# Tuning an antibody against a PadR family regulator

The target is a PadR family transcriptional regulator from Terriglobia. Its site is mostly helical, with nearby loops and strands, and mixes charged side chains with exposed leucines.

Target sequence: MSKQGPAGPRGSLFQGTLDLLVLRILTSGPQHGYAISRRLGELSGEWLQIDEGSLYPCLYRMEERGWVRSETALSENKRKARYYSLTGTGKRHLQLELDNWLQFRNVVENVIEKA

Starting antibody Fv: VH: EVQLVQSGAEVKKPGASVKVSCKASGYTFIFSYTYWVRQAPGQGLEWIGEIFPLDGDANFNEKFKSRATLTVDTSTSTAYLELSSLRSEDTAVYYCARPSDEDYWGQGTLVTVSS VL: DIQMTQSPSSLSASVGDRVTITCKASQNIKIGLAWFQQKPGKAPKGLIRSDYERLSGVPSRFSGSGSGTDFTLTISSLQPEDFATYYCQQGFSYPYTFGQGTKVEIK

The predicted pose of the binder on its target:
Amino acid sequence: MSKQGPAGPRGSLFQGTLDLLVLRILTSGPQHGYAISRRLGELSGEWLQIDEGSLYPCLYRMEERGWVRSETALSENKRKARYYSLTGTGKRHLQLELDNWLQFRNVVENVIEKA
Amino acid sequence: EVQLVQSGAEVKKPGASVKVSCKASGYTFIFSYTYWVRQAPGQGLEWIGEIFPLDGDANFNEKFKSRATLTVDTSTSTAYLELSSLRSEDTAVYYCARPSDEDYWGQGTLVTVSS
Amino acid sequence: DIQMTQSPSSLSASVGDRVTITCKASQNIKIGLAWFQQKPGKAPKGLIRSDYERLSGVPSRFSGSGSGTDFTLTISSLQPEDFATYYCQQGFSYPYTFGQGTKVEIK
Repeated sequence: MSKQGPAGPRGSLFQGTLDLLVLRILTSGPQHGYAISRRLGELSGEWLQIDEGSLYPCLYRMEERGWVRSETALSENKRKARYYSLTGTGKRHLQLELDNWLQFRNVVENVIEKA
Repeated sequence: EVQLVQSGAEVKKPGASVKVSCKASGYTFIFSYTYWVRQAPGQGLEWIGEIFPLDGDANFNEKFKSRATLTVDTSTSTAYLELSSLRSEDTAVYYCARPSDEDYWGQGTLVTVSS
Repeated sequence: DIQMTQSPSSLSASVGDRVTITCKASQNIKIGLAWFQQKPGKAPKGLIRSDYERLSGVPSRFSGSGSGTDFTLTISSLQPEDFATYYCQQGFSYPYTFGQGTKVEIK
């Protein structure tokens, strides 16, 4: 399976973009780590291929900051998995990240289009 | 500037329904949570629920879940709270809010339920 | 539901005083607490996010601390515009419950 474009958050993603994407995916309900990774791949047409080495440190940091919480539950395959849920604190942070992204996007587009 | 402008005061009889509107301006409505909070006269604050307009997902305080509906109209950037089967203890000021690092609240809508 | 208990329910203080308000959660909410200010006849106003960042425009005399079940809002030097009711709110799990409020009055 070949990678397309920038692969993972190895300096090819805008700083903080992974946080935004993960938090946004969790708005639709609890997800285990593999499901988050798969959903990122699906939504990006497989352009994003976020590996465990990038995703789980992100989730750990988010849990320490109270943006997500986790619990162990049975998956659809009857195996134990760690599920992550977005907290109200995390939703407030997601809002901050969305506001910053929209402002950043507009600034970049204006400079490119009007310079 | 961010503004949340709510509909006017309502007087209702027990058993009726009320629909409070919250018109947003000055921000990207579809990418922002809208929270609903109420405050009975002389009392504290009570979280009712929230909605994310982009996908229409709503979450509720279980206390209200059977009687409350949260909707949005993205074409008018307006959020709605509808509360049915009203009781006298539903008498309160109802607020909508946009949580972010510049927390914005509507002016409040007084709903009076009297027999 | 997570119950949030504030102490004291009211206090009297003078301009320049250091004011401390506590909020206790009925279960561990980690750092999932926010603080709000409300003046009579007005909507609440956010002060402190649960990561202890002040919201935009909030003076540096306001600070939050604590984790787990015990949390504190501190006003280091009370100003005339700080006489209001203060609420904590947990953002850890539904429903996002508020404390009952602490009224800060002029002495």

Numbering is sequential along each chain, rather than following an antibody scheme. All structures and outcomes were computed, and none was confirmed by experiment. A script chose the mutations, and each design was built on and compared with the incumbent, the best so far.

## Design 1

Heavy-chain S100Q with light-chain G91K was predicted to diminish binding sharply, and no reliable pose emerged. The serine had only grazed the target, but the glycine had made backbone hydrogen bonds with target G88 and T89. So close an approach may leave no room for lysine.

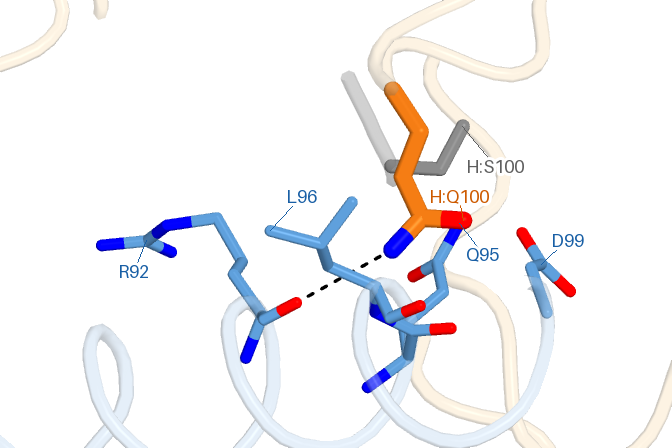
Heavy-chain S100Q near target R92, Q95 and D99, with the old side chain gray, the new one orange and target residues blue. Only one of the repeated predictions is pictured each time, with dashes for its possible hydrogen bonds; the text goes by what most predictions agree on, which may be fewer bonds.

## Design 2

Heavy-chain F31W and Y33N came out far behind in the prediction, without a dependable pose. The original rings had rested against target L102 and K91, respectively. Enlarging one or replacing the other with a small polar group may have spoiled that fit.

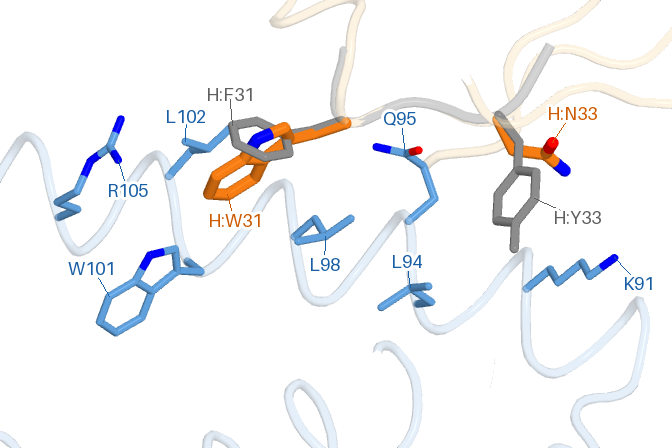
Heavy-chain F31W and Y33N with target K91, Q95 and L102.

## Design 3

Light-chain G91Y and S93Y gave a much poorer predicted binder that could not be placed confidently. The serine had merely brushed target R69. As in design 1, a bulky residue replaced the tightly seated glycine, making crowding a plausible cause.

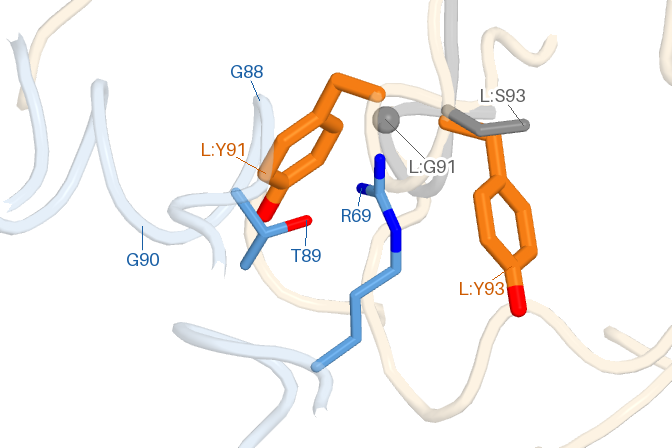
Light-chain G91Y and S93Y laid onto the earlier pose, beside target R69, G88 and T89.

## Design 4

Heavy-chain F31P with light-chain G32E left predicted binding about level, so the incumbent stayed. Proline lost a backbone hydrogen bond to target Q95 but packed against L98, D99 and L102. Glutamate added hydrogen bonds to target T89, while heavy-chain R98 lost its salt bridge to target D99. Gains and losses may have canceled.

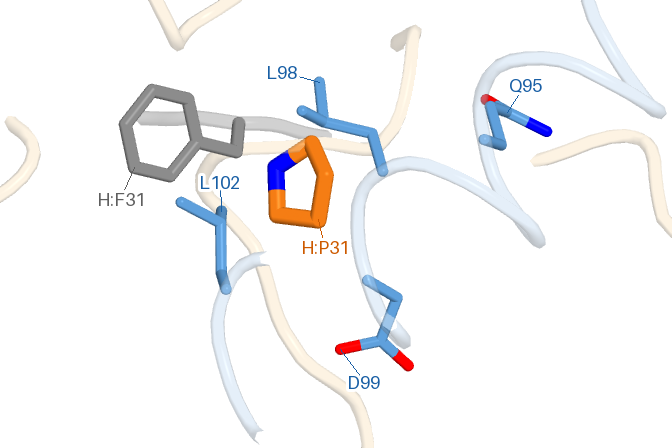
Heavy-chain F31P beside target L98, D99 and L102.

## Design 5

Heavy-chain P99D with light-chain S93D was predicted to boost binding and became the incumbent. Both positions had been marginal contacts, and the new aspartates formed salt bridges with target R92 and R69, respectively. Matching these positive charges probably helped, even as heavy-chain F31 and S32 lost hydrogen bonds to target Q95.

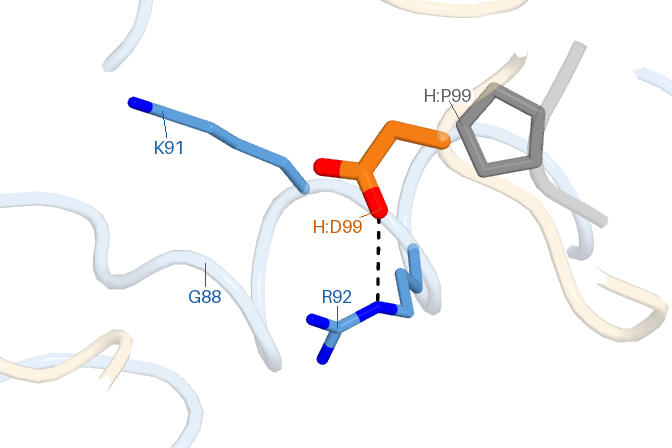
Heavy-chain P99D near target K91 and R92.

## Design 6

Heavy-chain D99V and S100R were computed to be roughly neutral and were not kept. Valine gave up the salt bridge to target R92 but still packed there, while arginine formed one with target D99. One charge pair seems to have stood in for another.

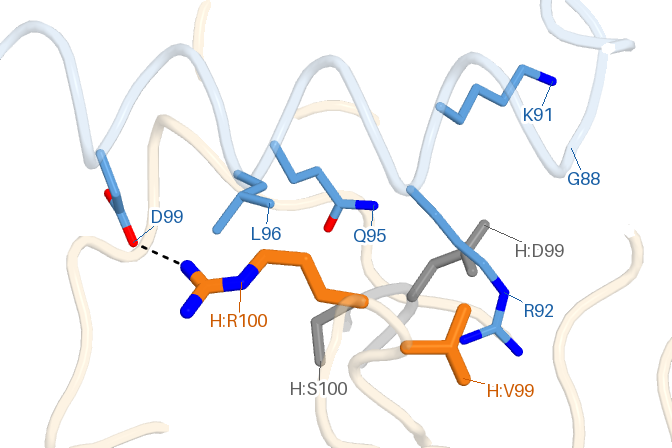
Heavy-chain D99V and S100R with target R92, Q95 and D99.

## Design 7

For light-chain S50R with F92I, the predicted effect was strongly negative, leaving no trustworthy pose. Serine had hydrogen-bonded to target T89, and phenylalanine had lain against target R69. Arginine may have been too large, or isoleucine a poor substitute for a flat ring.

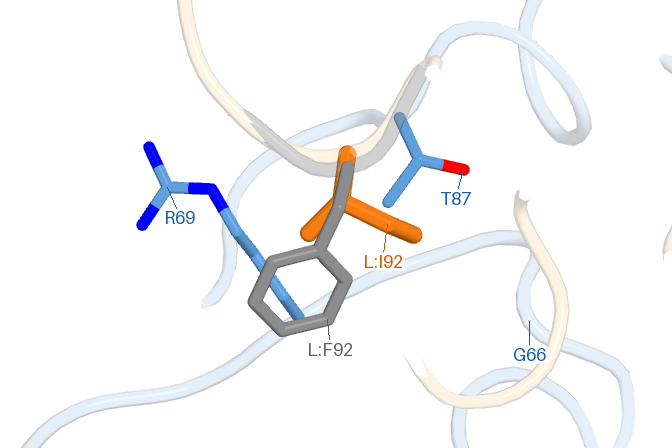
Light-chain F92I laid onto the earlier pose, near target R69 and T87.

## Design 8

Heavy-chain S100Y with light-chain F92Y came out ahead in the prediction and took over as incumbent. The heavy-chain tyrosine packed against target G88, where serine had touched Q95; glycine's missing side chain can let a ring approach closely. The light-chain tyrosine preserved the contacts with target R69, and heavy-chain D55 gained a hydrogen bond to target T27. Either mutation could have contributed.

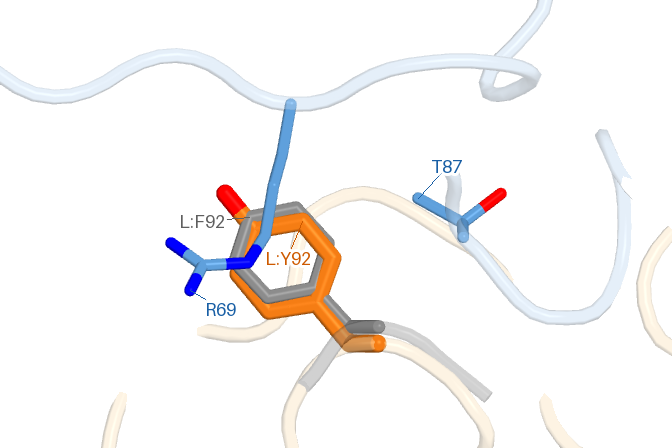
Light-chain F92Y beside target R69 and T87.

## Design 9

Heavy-chain D99T with light-chain Y96R was computed to be highly unfavorable, with no reliable pose. The aspartate had little contact in this incumbent, whereas the tyrosine had hydrogen-bonded to target K91 and the G88 backbone. Putting arginine beside that lysine may have added repulsion.

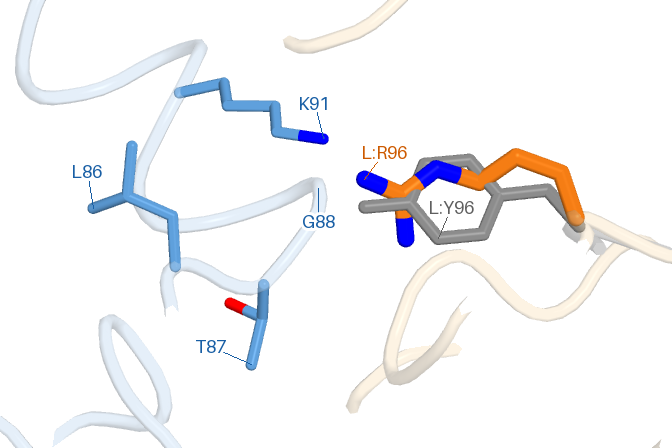
Light-chain Y96R laid onto the earlier pose, near target G88 and K91.

## Design 10

Heavy-chain F31K and Y100S made a far poorer predicted binder. Phenylalanine had covered target L98, D99 and L102, but lysine reached only L98. Serine gave up the packing against target G88 and returned to Q95. Reduced coverage at both spots probably mattered.

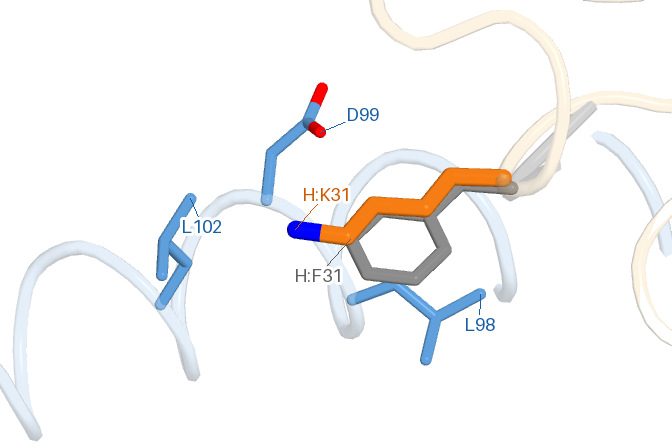
Heavy-chain F31K with target L98, D99 and L102.

## Design 11

Heavy-chain Y33H and L54T fell behind in the prediction. Histidine still packed against target K91, but the shorter threonine scarcely reached target R24, where leucine had rested. Heavy-chain D55 also lost its hydrogen bond to target T27, suggesting a looser fit along that helix.

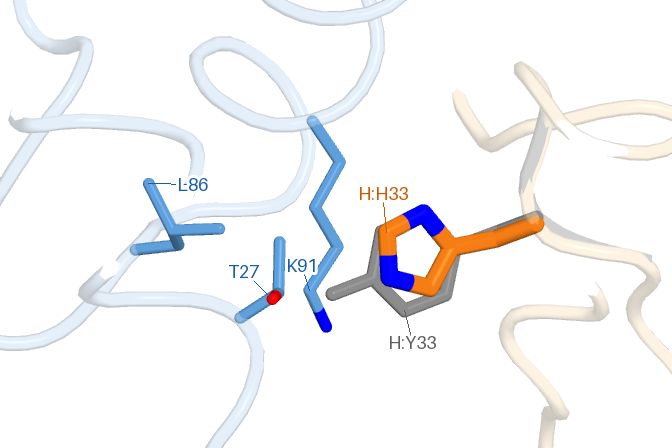
Heavy-chain Y33H near target T27 and K91.

## Design 12

Heavy-chain T28I with light-chain D93P was predicted to diminish binding greatly. Threonine had barely met the target, and isoleucine reached target L102, but in a different overall pose. Proline made no stable contact, forfeiting the salt bridge to target R69, and may also have reshaped its loop.

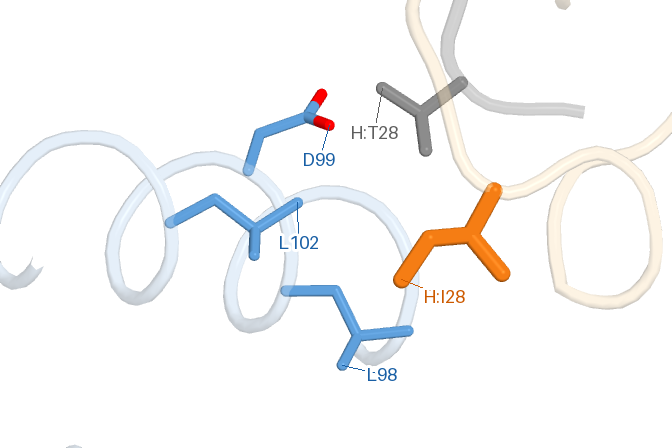
Heavy-chain T28I near target L98 and L102.

## Design 13

The predicted effect of heavy-chain Y33K with light-chain Y92L was severely negative, and the pose was uncertain. The tyrosines had lain against target K91 and R69, respectively. Rings suit such long, positively charged side chains, whereas a new lysine could repel them.

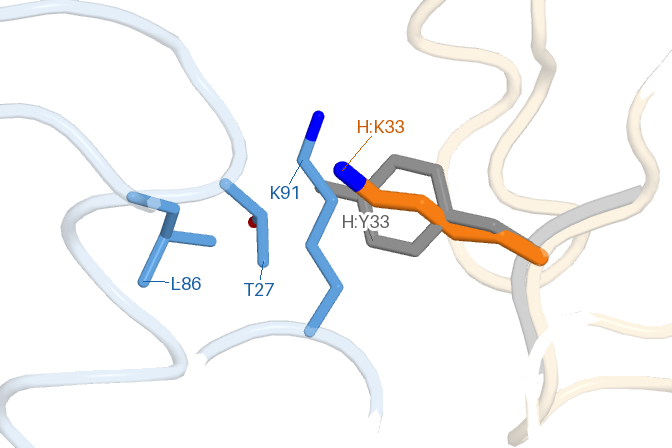
Heavy-chain Y33K laid onto the earlier pose, beside target T27 and K91.

## Design 14

Heavy-chain Y33Q with light-chain D93W came out far behind in the prediction, with no convincing pose. The pair removed both the ring against target K91 and the negative charge facing target R69. Either loss could have been responsible.

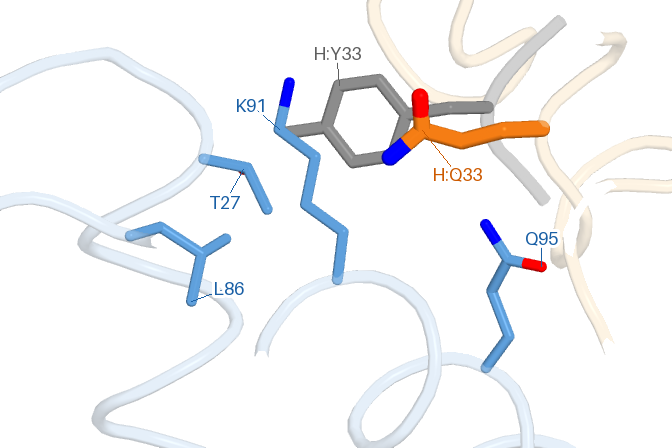
Heavy-chain Y33Q near target T27 and K91.

## Design 15

Heavy-chain D57I with light-chain G32V gave a better predicted binder, which became the incumbent. Neither original residue had much contact. Isoleucine now packed against target S28, and valine against target G66 and T87, although light-chain I31 lost touch with G66. These compact hydrophobic side chains appeared to fill unused space.

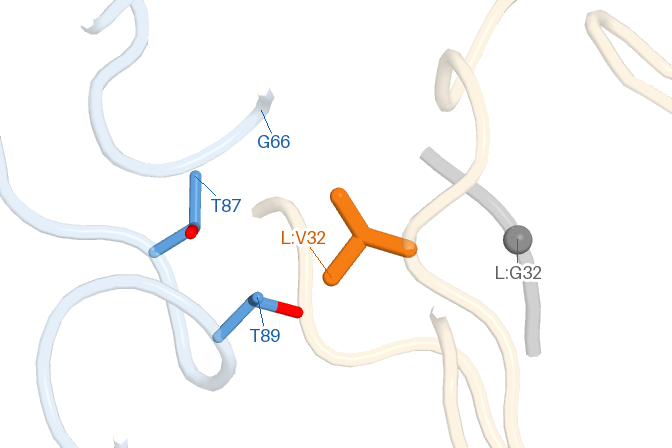
Light-chain G32V beside target G66 and T87.

## Design 16

Heavy-chain F31D and F52N were computed to be very unfavorable. The aspartate retained packing only against target L98 and sat near the like-charged target D99. Asparagine just grazed target T27, where phenylalanine had spanned R24, T27 and L94. Lost packing and repulsion were both plausible causes.

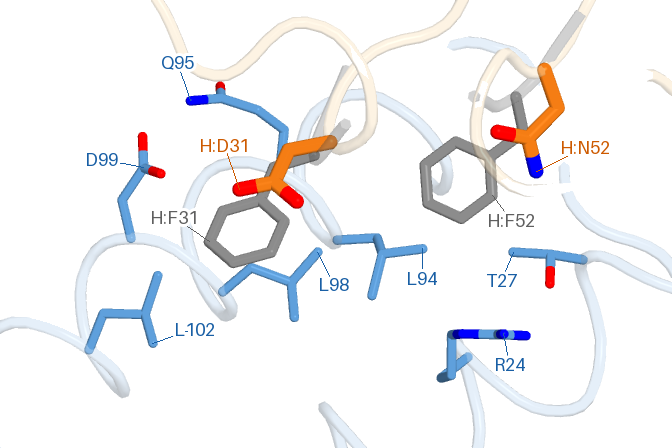
Heavy-chain F31D and F52N with target R24, T27, L98 and D99.

## Design 17

Heavy-chain F31K and Y33F produced a much poorer predicted binder. Phenylalanine kept the packing against target K91 and added T27, while lysine again lost target D99 and L102. The parallel with design 10 cast suspicion on the lysine, though it was never tried alone.

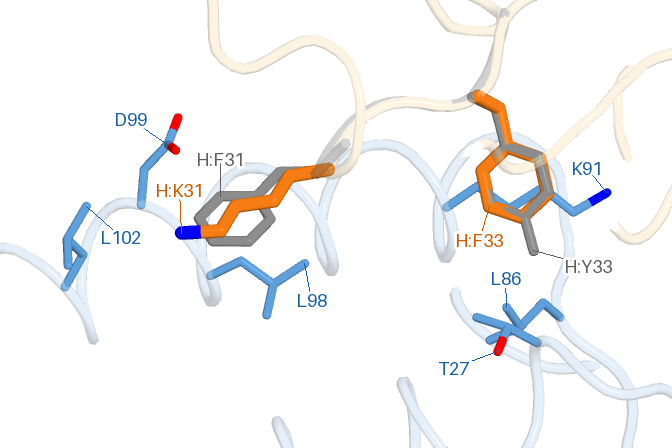
Heavy-chain F31K and Y33F with target K91, L98 and L102.

## The overall best

Design 15 finished far ahead of the start in the prediction, with a confidently modelled interface. It carried heavy-chain D57I, P99D and S100Y, plus light-chain G32V, F92Y and S93D.

Final sequence: VH: EVQLVQSGAEVKKPGASVKVSCKASGYTFIFSYTYWVRQAPGQGLEWIGEIFPLDGIANFNEKFKSRATLTVDTSTSTAYLELSSLRSEDTAVYYCARDYDEDYWGQGTLVTVSS VL: DIQMTQSPSSLSASVGDRVTITCKASQNIKIVLAWFQQKPGKAPKGLIRSDYERLSGVPSRFSGSGSGTDFTLTISSLQPEDFATYYCQQGYDYPYTFGQGTKVEIK

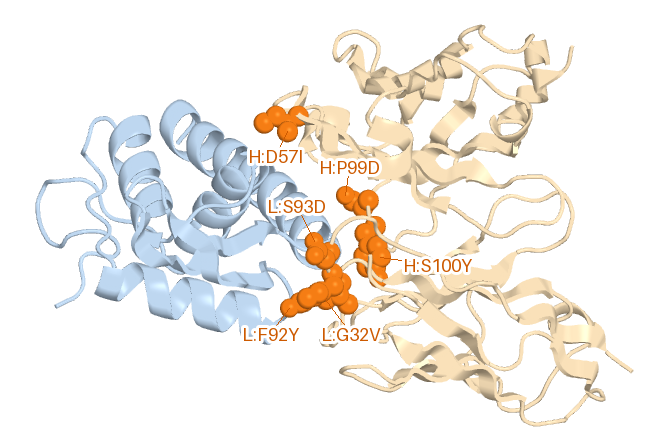
The final complex, with the target pale blue, the binder pale orange and side chains that differ from the start as orange spheres.

## What this target wants

Because mutations came in pairs, individual preferences remain inferences. The predictions favored acidic partners for the target's positive residues: heavy-chain E50 for K91, heavy-chain D55 for R24, heavy-chain D101 for R92 and light-chain D93 for R69. Heavy-chain D99 was less essential, as its salt bridge did not persist.

They also favored rings, with heavy-chain F31 on target L98 and L102, heavy-chain Y33 on K91, heavy-chain F52 on R24, T27 and L94, and light-chain Y92 on R69. Compact hydrophobic residues suited heavy-chain positions 54 and 57 and light-chain position 32.

Around target G88 and T89, the favored fit combined small light-chain G91 and S50 with the tyrosines at light-chain 96 and heavy-chain 100. The predictions argued against bulk at light-chain 91, charge at heavy-chain 31, positive residues facing target K91, and giving up the ring or the aspartate beside target R69.